The target is the division/cell wall cluster transcriptional repressor MraZ, from Erythrobacteraceae.

Target sequence: MSQRPTGFGGQGFSLRGEKDRFVLPPKLRNRIFEATGERTLCIGQHSKWPCLTGFGLDRQEQFDTILDREQRIATELGNQFDRDEMMLNLWDFEEVPFDKSGRFVLPDTVVGMFDVAGEIYFQGVGEFITMWNPQVLLAQEGPNFRGPQAKCRSEMAKAEAKRK

Starting binder: GRSREELEAELRRLFREFYSLARQISPLLMQIIALRRQIYRISERGDSEGAEREMARLRRAVAELYAQKAPLQAQFNEVKAQIFAVKAEMAS

Predicted structure:
């Protein structure tokens, strides 16, 4: 059996640089290139959280499995599930090229979701990358965000220290 | 404007086409990915006349797959745009 790609792990922080470019952190960009042979960051919207998702072109192979799993979870919880809506959301992503150094431009089509255009916090969460406006992440409530918020603060502190 | 029943029927037709196109695009993309990973593996072994010839052949195969994928992708994008347009009309 061919080796399946490892999940997305690791985190990083990027400031908007020259020509409005951000930098996809090394561990995350290497995972994409190793799995696909291509430097393409797919950017979509998270179905529940106010963040973007990042992933490789290879993820589309998993979309039917994701739909089946999410439908089972909704059924078990007694929640409404619109399979067509979720399918549309999974396929509603932009293909964004990045260079060998991880530089990419955030497309205009998704910039508005990031209200604050100067910073992106990246965190791999297994199946994909979450991409956050750091202030939006830090404002989230609930125990599920405590770990990501702590990591985000740590990465922001590192970035601030480097600027001095 | 169209009735809600008409819009819902159109949306069901559009989603059927959307799924059909996605199922046709997916295997082409997976083949492209497999070939691009192969090209990368060969490039890591260093440059040789045989390696360059093999990579050139694989690149042509990738180009051919993209050519097959392109009209499907165009149809897919159009169907997606129509779905969003119908959904916008339903919300108005």
């Amino acid at each position: 059996m061919s080796q399946r790609p490892t999940g997305f792990g690791g985190q990083g922080f990027s400031l908007r640089g020259e020509k409005d470019r951000f930098v996809l952190p090394p561990k995350l960009r290497n995972r994409i290139f190793e799995a696909t042979g291509e430097r393409t960051l797919c950017i979509g919207q998270h179905s529940k959280w106010p963040c973007l998702t990042g992933f490789g072109l290879d993820r589309q192979e998993q979309f039917d499995t994701i739909l089946d799993r999410e439908q089972r979870i909704a059924t078990e919880l007694g929640n409404q599930f619109d399979r067509d809506e979720m399918m549309l959301n999974l396929w509603d992503f932009e293909e964004v090229p990045f260079d060998k150094s991880g530089r990419f431009v955030l497309p205009d089509t998704v910039v508005g979701m990031f209200d604050v255009a100067g910073e992106i916090y990246f965190q791999g969460v297994g199946e994909f990358i979450t991409m956050w406006n750091p202030q939006v992440l830090l404002a989230q409530e609930g125990p599920n965000f405590r770990g990501p918020q702590a990591k985000c603060r740590s990465e922001m502190a590192k970035a601030e220290a480097k600027r001095k | 404007g169209r009735s809600r029943e008409e819009l819902e029927a159109e949306l069901r037709r559009l989603f059927r086409e959307f799924y059909s196109l996605a199922r046709q695009i997916s295997p082409l993309l997976m083949q492209i990915i497999a070939l691009r990973r192969q090209i990368y593996r060969i490039s890591e072994r260093g440059d040789s006349e045989g390696a360059e010839r093999e990579m050139a052949r694989l690149r042509r195969a990738v180009a051919e797959l993209y050519a097959q994928k392109a009209p499907l992708q165009a149809q897919f994008n159009e169907v997606k745009a129509q779905i969003f347009a119908v959904k916008a009309e339903m919300a108005s």

All structures and binding outcomes here are computed from models of the binder with its target, not measured.

The first mutant combines F15Y and R37Y in helix 1 of the binder. F15 rests against target D84 and L88, while R37 hydrogen-bonds to the backbone of target E34 and lies along A35 and T36. Predicted binding is reduced, so the starting design remains the parent, on which the next mutant is built. Y15 keeps the same partners, but Y37 only grazes target E34. The likelier cause is the loss of arginine's flexible reach to the backbone.

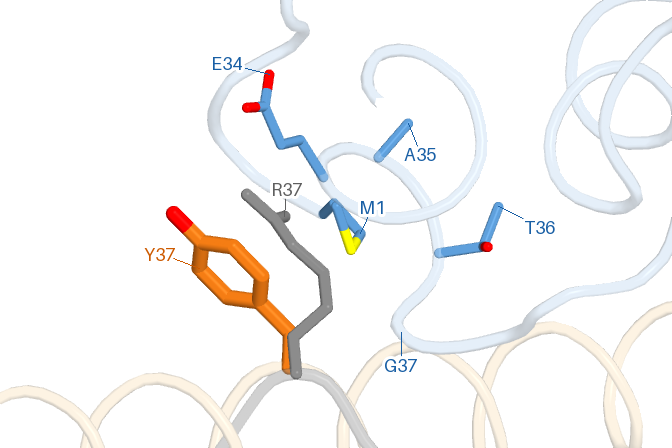
R37Y beside target E34, A35, T36 and G37, with the old side chain gray, the new one orange and target residues blue. Each close-up shows one of several predicted models, with close polar atoms joined by dashes; the text follows the consensus of the predictions, so the two can differ.

Next come I33E and K87V. I33 sits against target T36, L57 and D58, and K87, on helix 2, forms a salt bridge with target E85 and touches L88. The predicted loss is large, and both mutations are dropped. No reliable complex emerges, so the new contacts are unknown. Placing a negative charge near target D58 and removing the partner of E85 could each be costly.

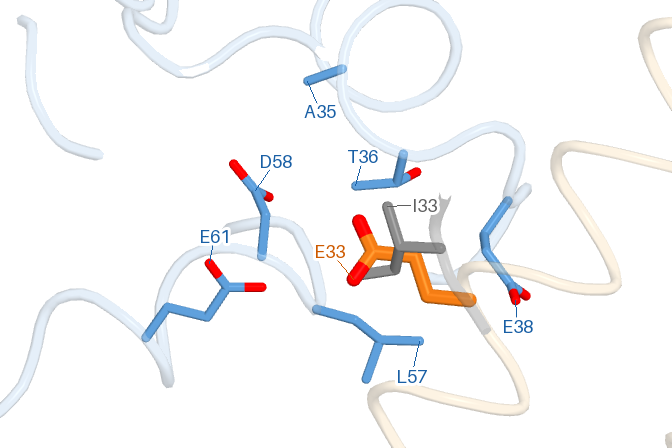
I33E with target T36, L57, D58 and neighbors.

R23H changes a helix 1 residue with no lasting target contact, and F84Y changes a helix 2 ring lying against target L88 and D92. Predicted binding is improved, and this mutant becomes the parent. H23 hydrogen-bonds to target D64, while Y84 stays on L88 and hydrogen-bonds to D92. Either new bond to a carboxylate could contribute.

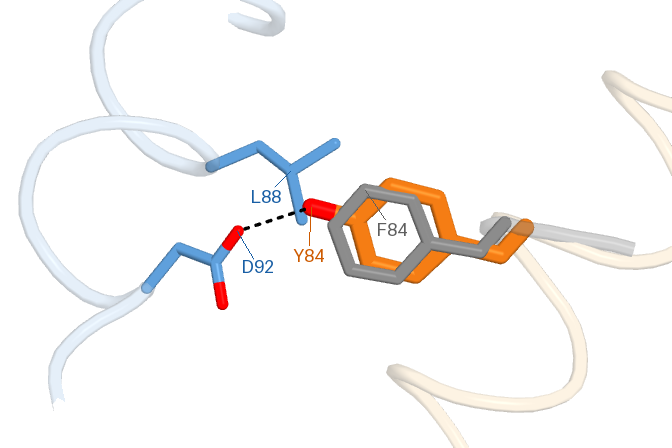
F84Y with target L88 and D92.

A22G and F76Y alter residues that touch target W91, one from each helix. The modelled interaction gets much weaker, and the parent stays. G22 hardly reaches W91. Y76 keeps its contact and hydrogen-bonds to the W91 backbone, but binder K80 loses its own bond to that backbone. The hydroxyl may displace the lysine, and glycine may loosen the helix.

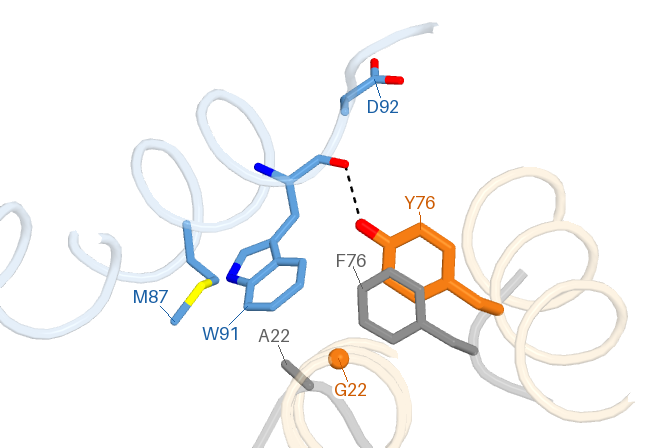
F76Y and A22G with target M87, W91 and D92.

I33L and I83V are conservative swaps at the residue beside target T36, L57 and D58 and at one touching target L88. Predicted binding is unchanged, and neither is kept. L33 retains its partners and adds target E38, V83 still meets L88, and binder R37 shifts its backbone hydrogen bond from target E34 to A35. Both sites appear to accept a similar aliphatic side chain.

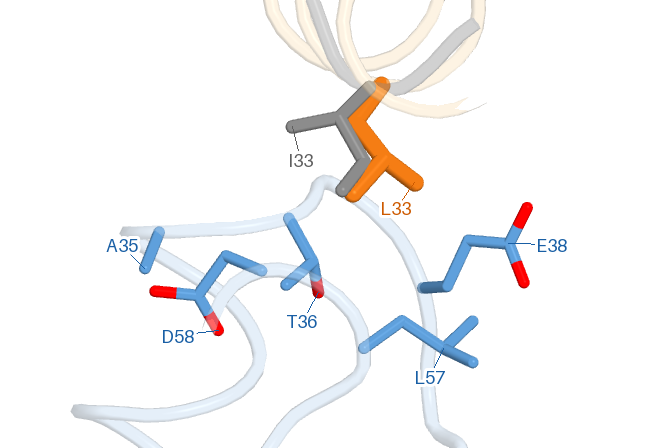
I33L with target T36, E38, L57 and D58.

The next mutant carries S26V and A51G. S26, in helix 1, only brushes target Q60 and E61, and A51, in helix 2, has no persistent contact. The result is a predicted gain, and both mutations pass into the new parent. V26 fits against target Q60, E61 and W91, while G51 remains out of contact. Valine probably fills space that serine leaves open, though its effect is not tested alone.

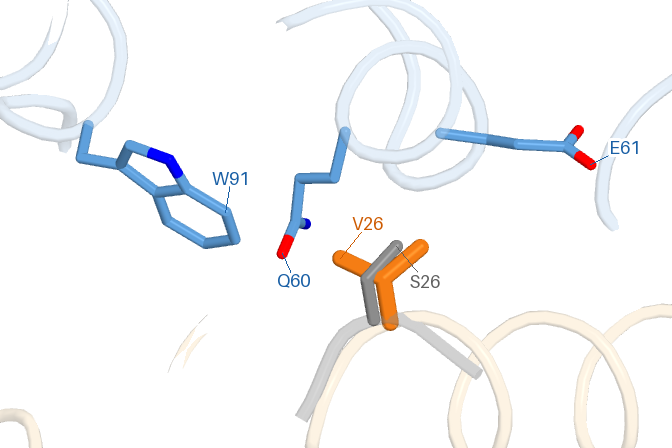
S26V with target Q60, E61 and W91.

Y40W enlarges the ring touching target F33, and Y66R replaces a residue that now only skims target E38. The modelled interaction holds level, so the parent is retained. W40 still meets F33, R66 forms a salt bridge with E38, and binder R36 gains a hydrogen bond to the target G37 backbone. The new bridge may add little because R36 already pairs with E38.

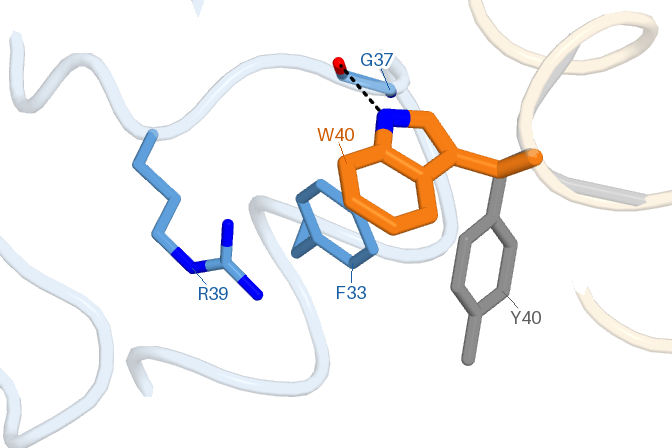
Y40W with target F33, G37 and R39.

R37D and K87N replace the arginine bonded to the target E34 backbone and the lysine paired with target E85. Predicted binding is reduced, and the mutant is set aside. D37 makes no stable contact, and N87 loses the salt bridge and scarcely reaches target L88. Binder I33, R36 and Y40 also lose contact with target L57, G37 and F33, respectively. Long, positive side chains probably suit these acidic surroundings better.

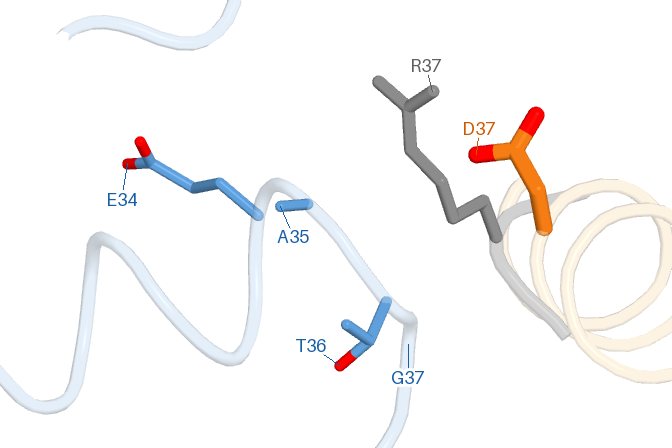
R37D with target E34, A35, T36 and G37.

F76E and K80S change the ring against target W91 and the lysine bonded to its backbone. The modelled interaction gets weaker, and neither is carried forward. E76 still touches W91, but S80 loses the hydrogen bond, and binder F18 no longer meets target L88. Glutamate is probably a poor substitute beside the indole ring, and serine seems too short.

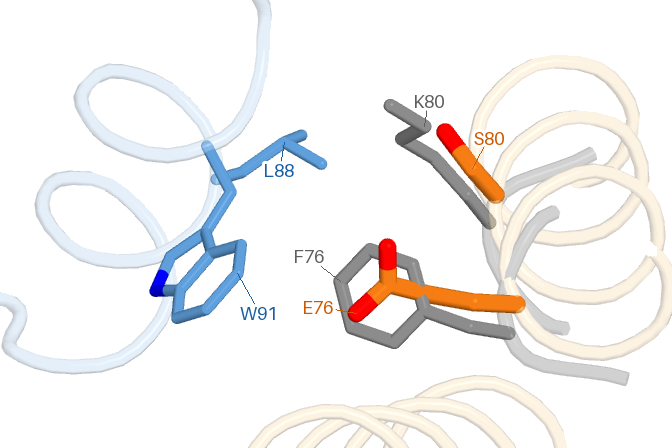
F76E and K80S with target L88 and W91.

A22G returns, this time with L29A. A22 touches target W91, and L29 lies against target L57 and Q60. Predicted binding is unchanged, as is the parent. G22 and A29 keep only faint contact with target W91 and Q60, respectively, and binder V26 loses target E61. The contacts do not explain this tolerance. It casts suspicion on F76Y for the earlier large loss, although the parent has since gained V26.

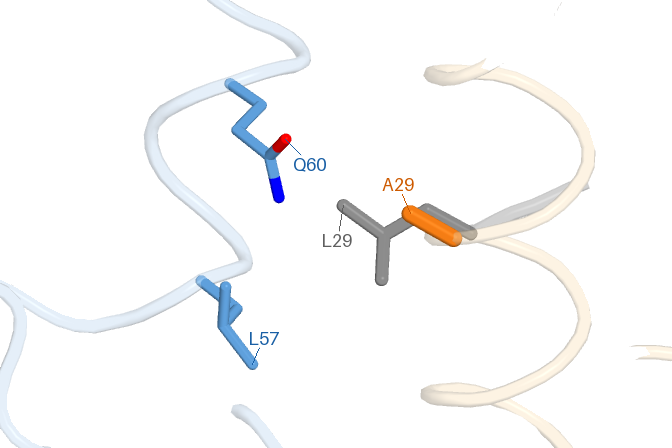
L29A with target L57 and Q60.

F15I replaces the ring against target D84 and L88, and K87R replaces the partner of target E85. There is no clear predicted gain or loss, and neither is adopted. I15 touches only D84, and binder Y84 loses its contacts with target L88 and D92. R87 preserves both the salt bridge and the L88 contact, suggesting that either long, basic residue serves here.

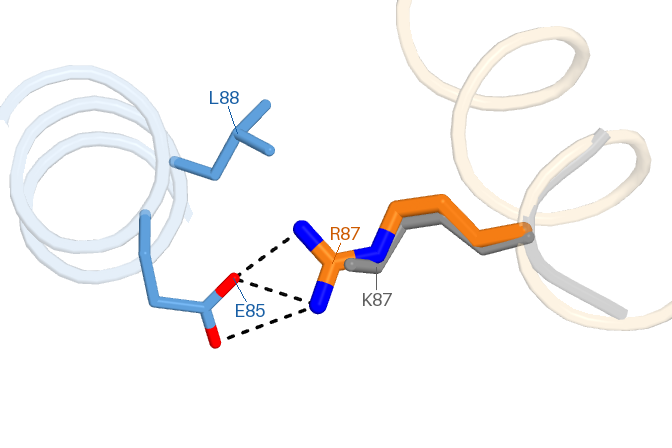
K87R with target E85 and L88.

F76Y is now paired with Y84P. F76 adjoins target W91, while Y84 touches target L88 and hydrogen-bonds to D92. Predicted binding is sharply reduced, and the parent stands. The modelling settles on no dependable arrangement. Proline probably disrupts helix 2, but F76Y has now appeared in two large losses and may share responsibility.

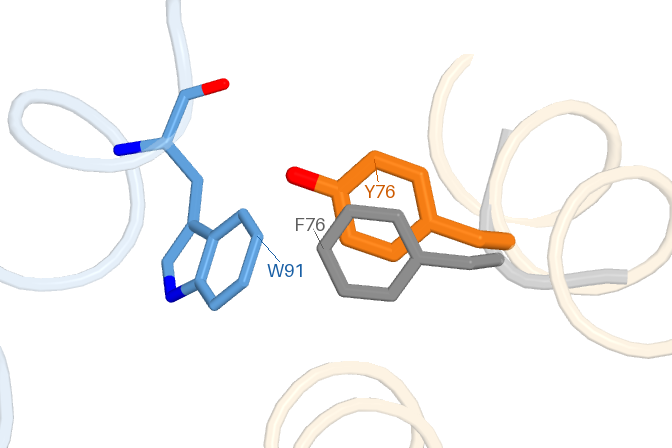
F76Y with target W91, shown with the mutant overlaid on the parent's pose.

H23T and Y84F change the residues hydrogen-bonded to target D64 and D92. The modelled interaction is about as strong as before, and the parent is kept. T23 has no regular contact, F84 lies against target L88 and D92, and binder Y19 gains contact with target D84. Although both hydrogen bonds arrived with a predicted gain, neither appears necessary in this parent.

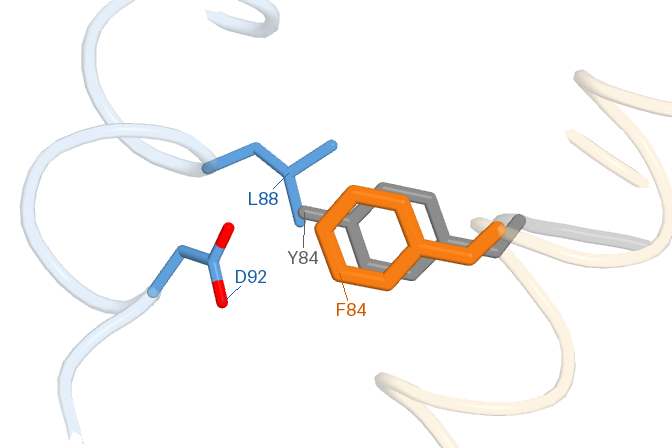
Y84F with target L88 and D92.

F15Y is tried with Y84K. Both old rings touch target L88, with F15 also meeting target D84 and Y84 bonding to D92. Predicted binding is unchanged, so neither mutation is kept. Y15 touches only target D84, and K84 gives up L88 for a salt bridge with D92, which may compensate. The apparent tolerance of Y15 points toward R37Y as the problem in the first mutant.

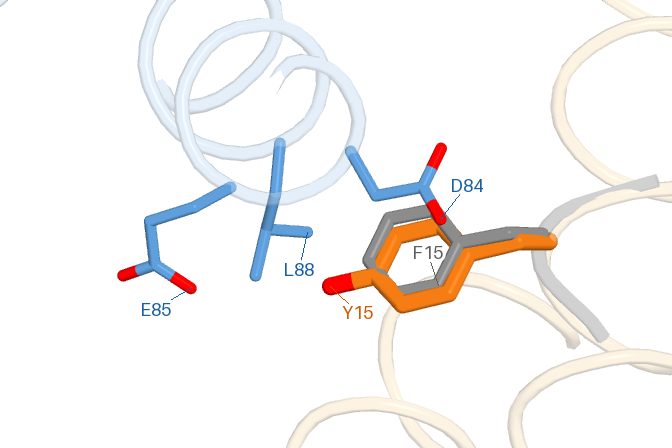
F15Y with target D84, E85 and L88.

Y40F and Y66F remove the hydroxyls from the ring against target F33 and the ring glancing off target E38. Predicted binding stays level, and the parent continues. F40 still touches F33, while F66 has no consistent contact. Neither hydroxyl seems important, and all three aromatic residues tried at position 40 reach F33.

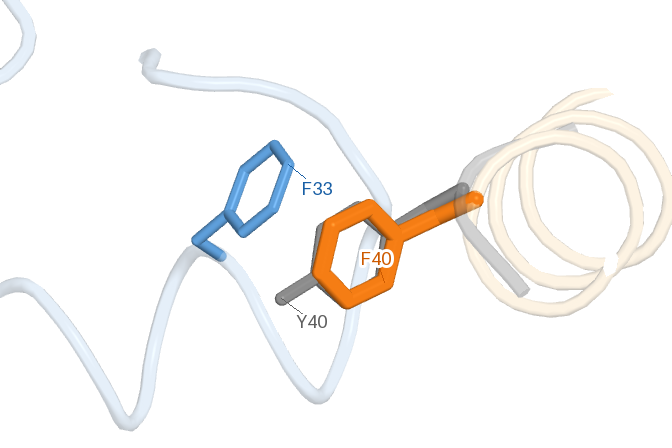
Y40F with target F33.

Y66F is then combined with Y84D. Y66 is at the fringe of target E38, and Y84 contacts target L88 and D92. The modelled interaction is essentially unchanged, and the mutant is not adopted. F66 again lacks a partner, and binder D84 only grazes L88. Even an acid near target D92 is tolerated, so position 84 probably contributes little in this parent.

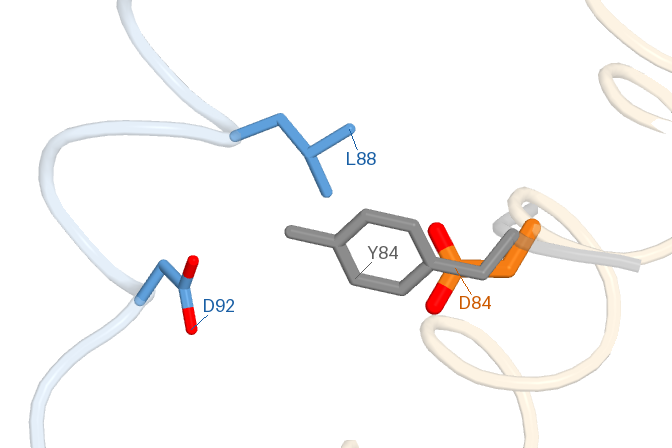
Y84D with target L88 and D92.

The best design overall carries R23H, S26V, A51G and F84Y. Its predicted binding is improved over the start, and its interface is modelled with confidence.

Final binder: GRSREELEAELRRLFREFYSLAHQIVPLLMQIIALRRQIYRISERGDSEGGEREMARLRRAVAELYAQKAPLQAQFNEVKAQIYAVKAEMAS

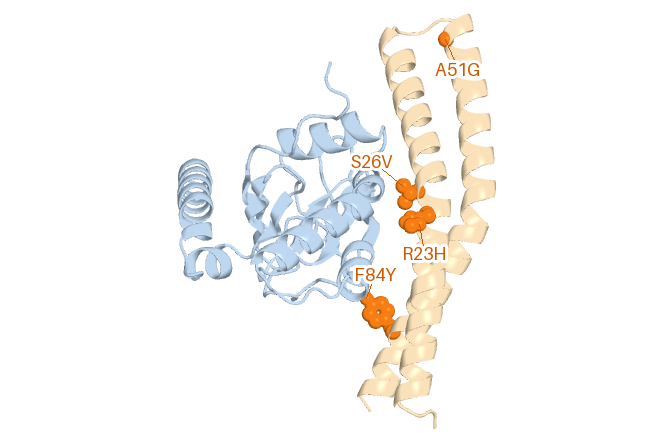
The final complex, with the target pale blue, the binder pale orange and side chains that differ from the start as orange spheres.

For this target, the predictions favor nonpolar cover for its M87, L88 and W91, supplied by binder F18, V26, F76 and an aliphatic residue at 83. Binder position 33 suits isoleucine or leucine against target T36 and L57, and position 40 suits an aromatic ring against target F33. Around these, they favor long, basic binder residues: R36 for target E38, R37 and K80 for the target backbone at E34 and W91, and lysine or arginine at 87 for target E85. Binder Y19 and M30 also hold contacts but, like F18 and R36, are never varied. Positions 15, 22, 23, 29, 66 and 84 show some latitude.

Because the mutations come in pairs, the cautions are inferences. The predictions disfavor acids at binder positions 33, 37 and 76, tyrosine at 37 or 76, short uncharged residues at 80 or 87, and proline within helix 2 at 84.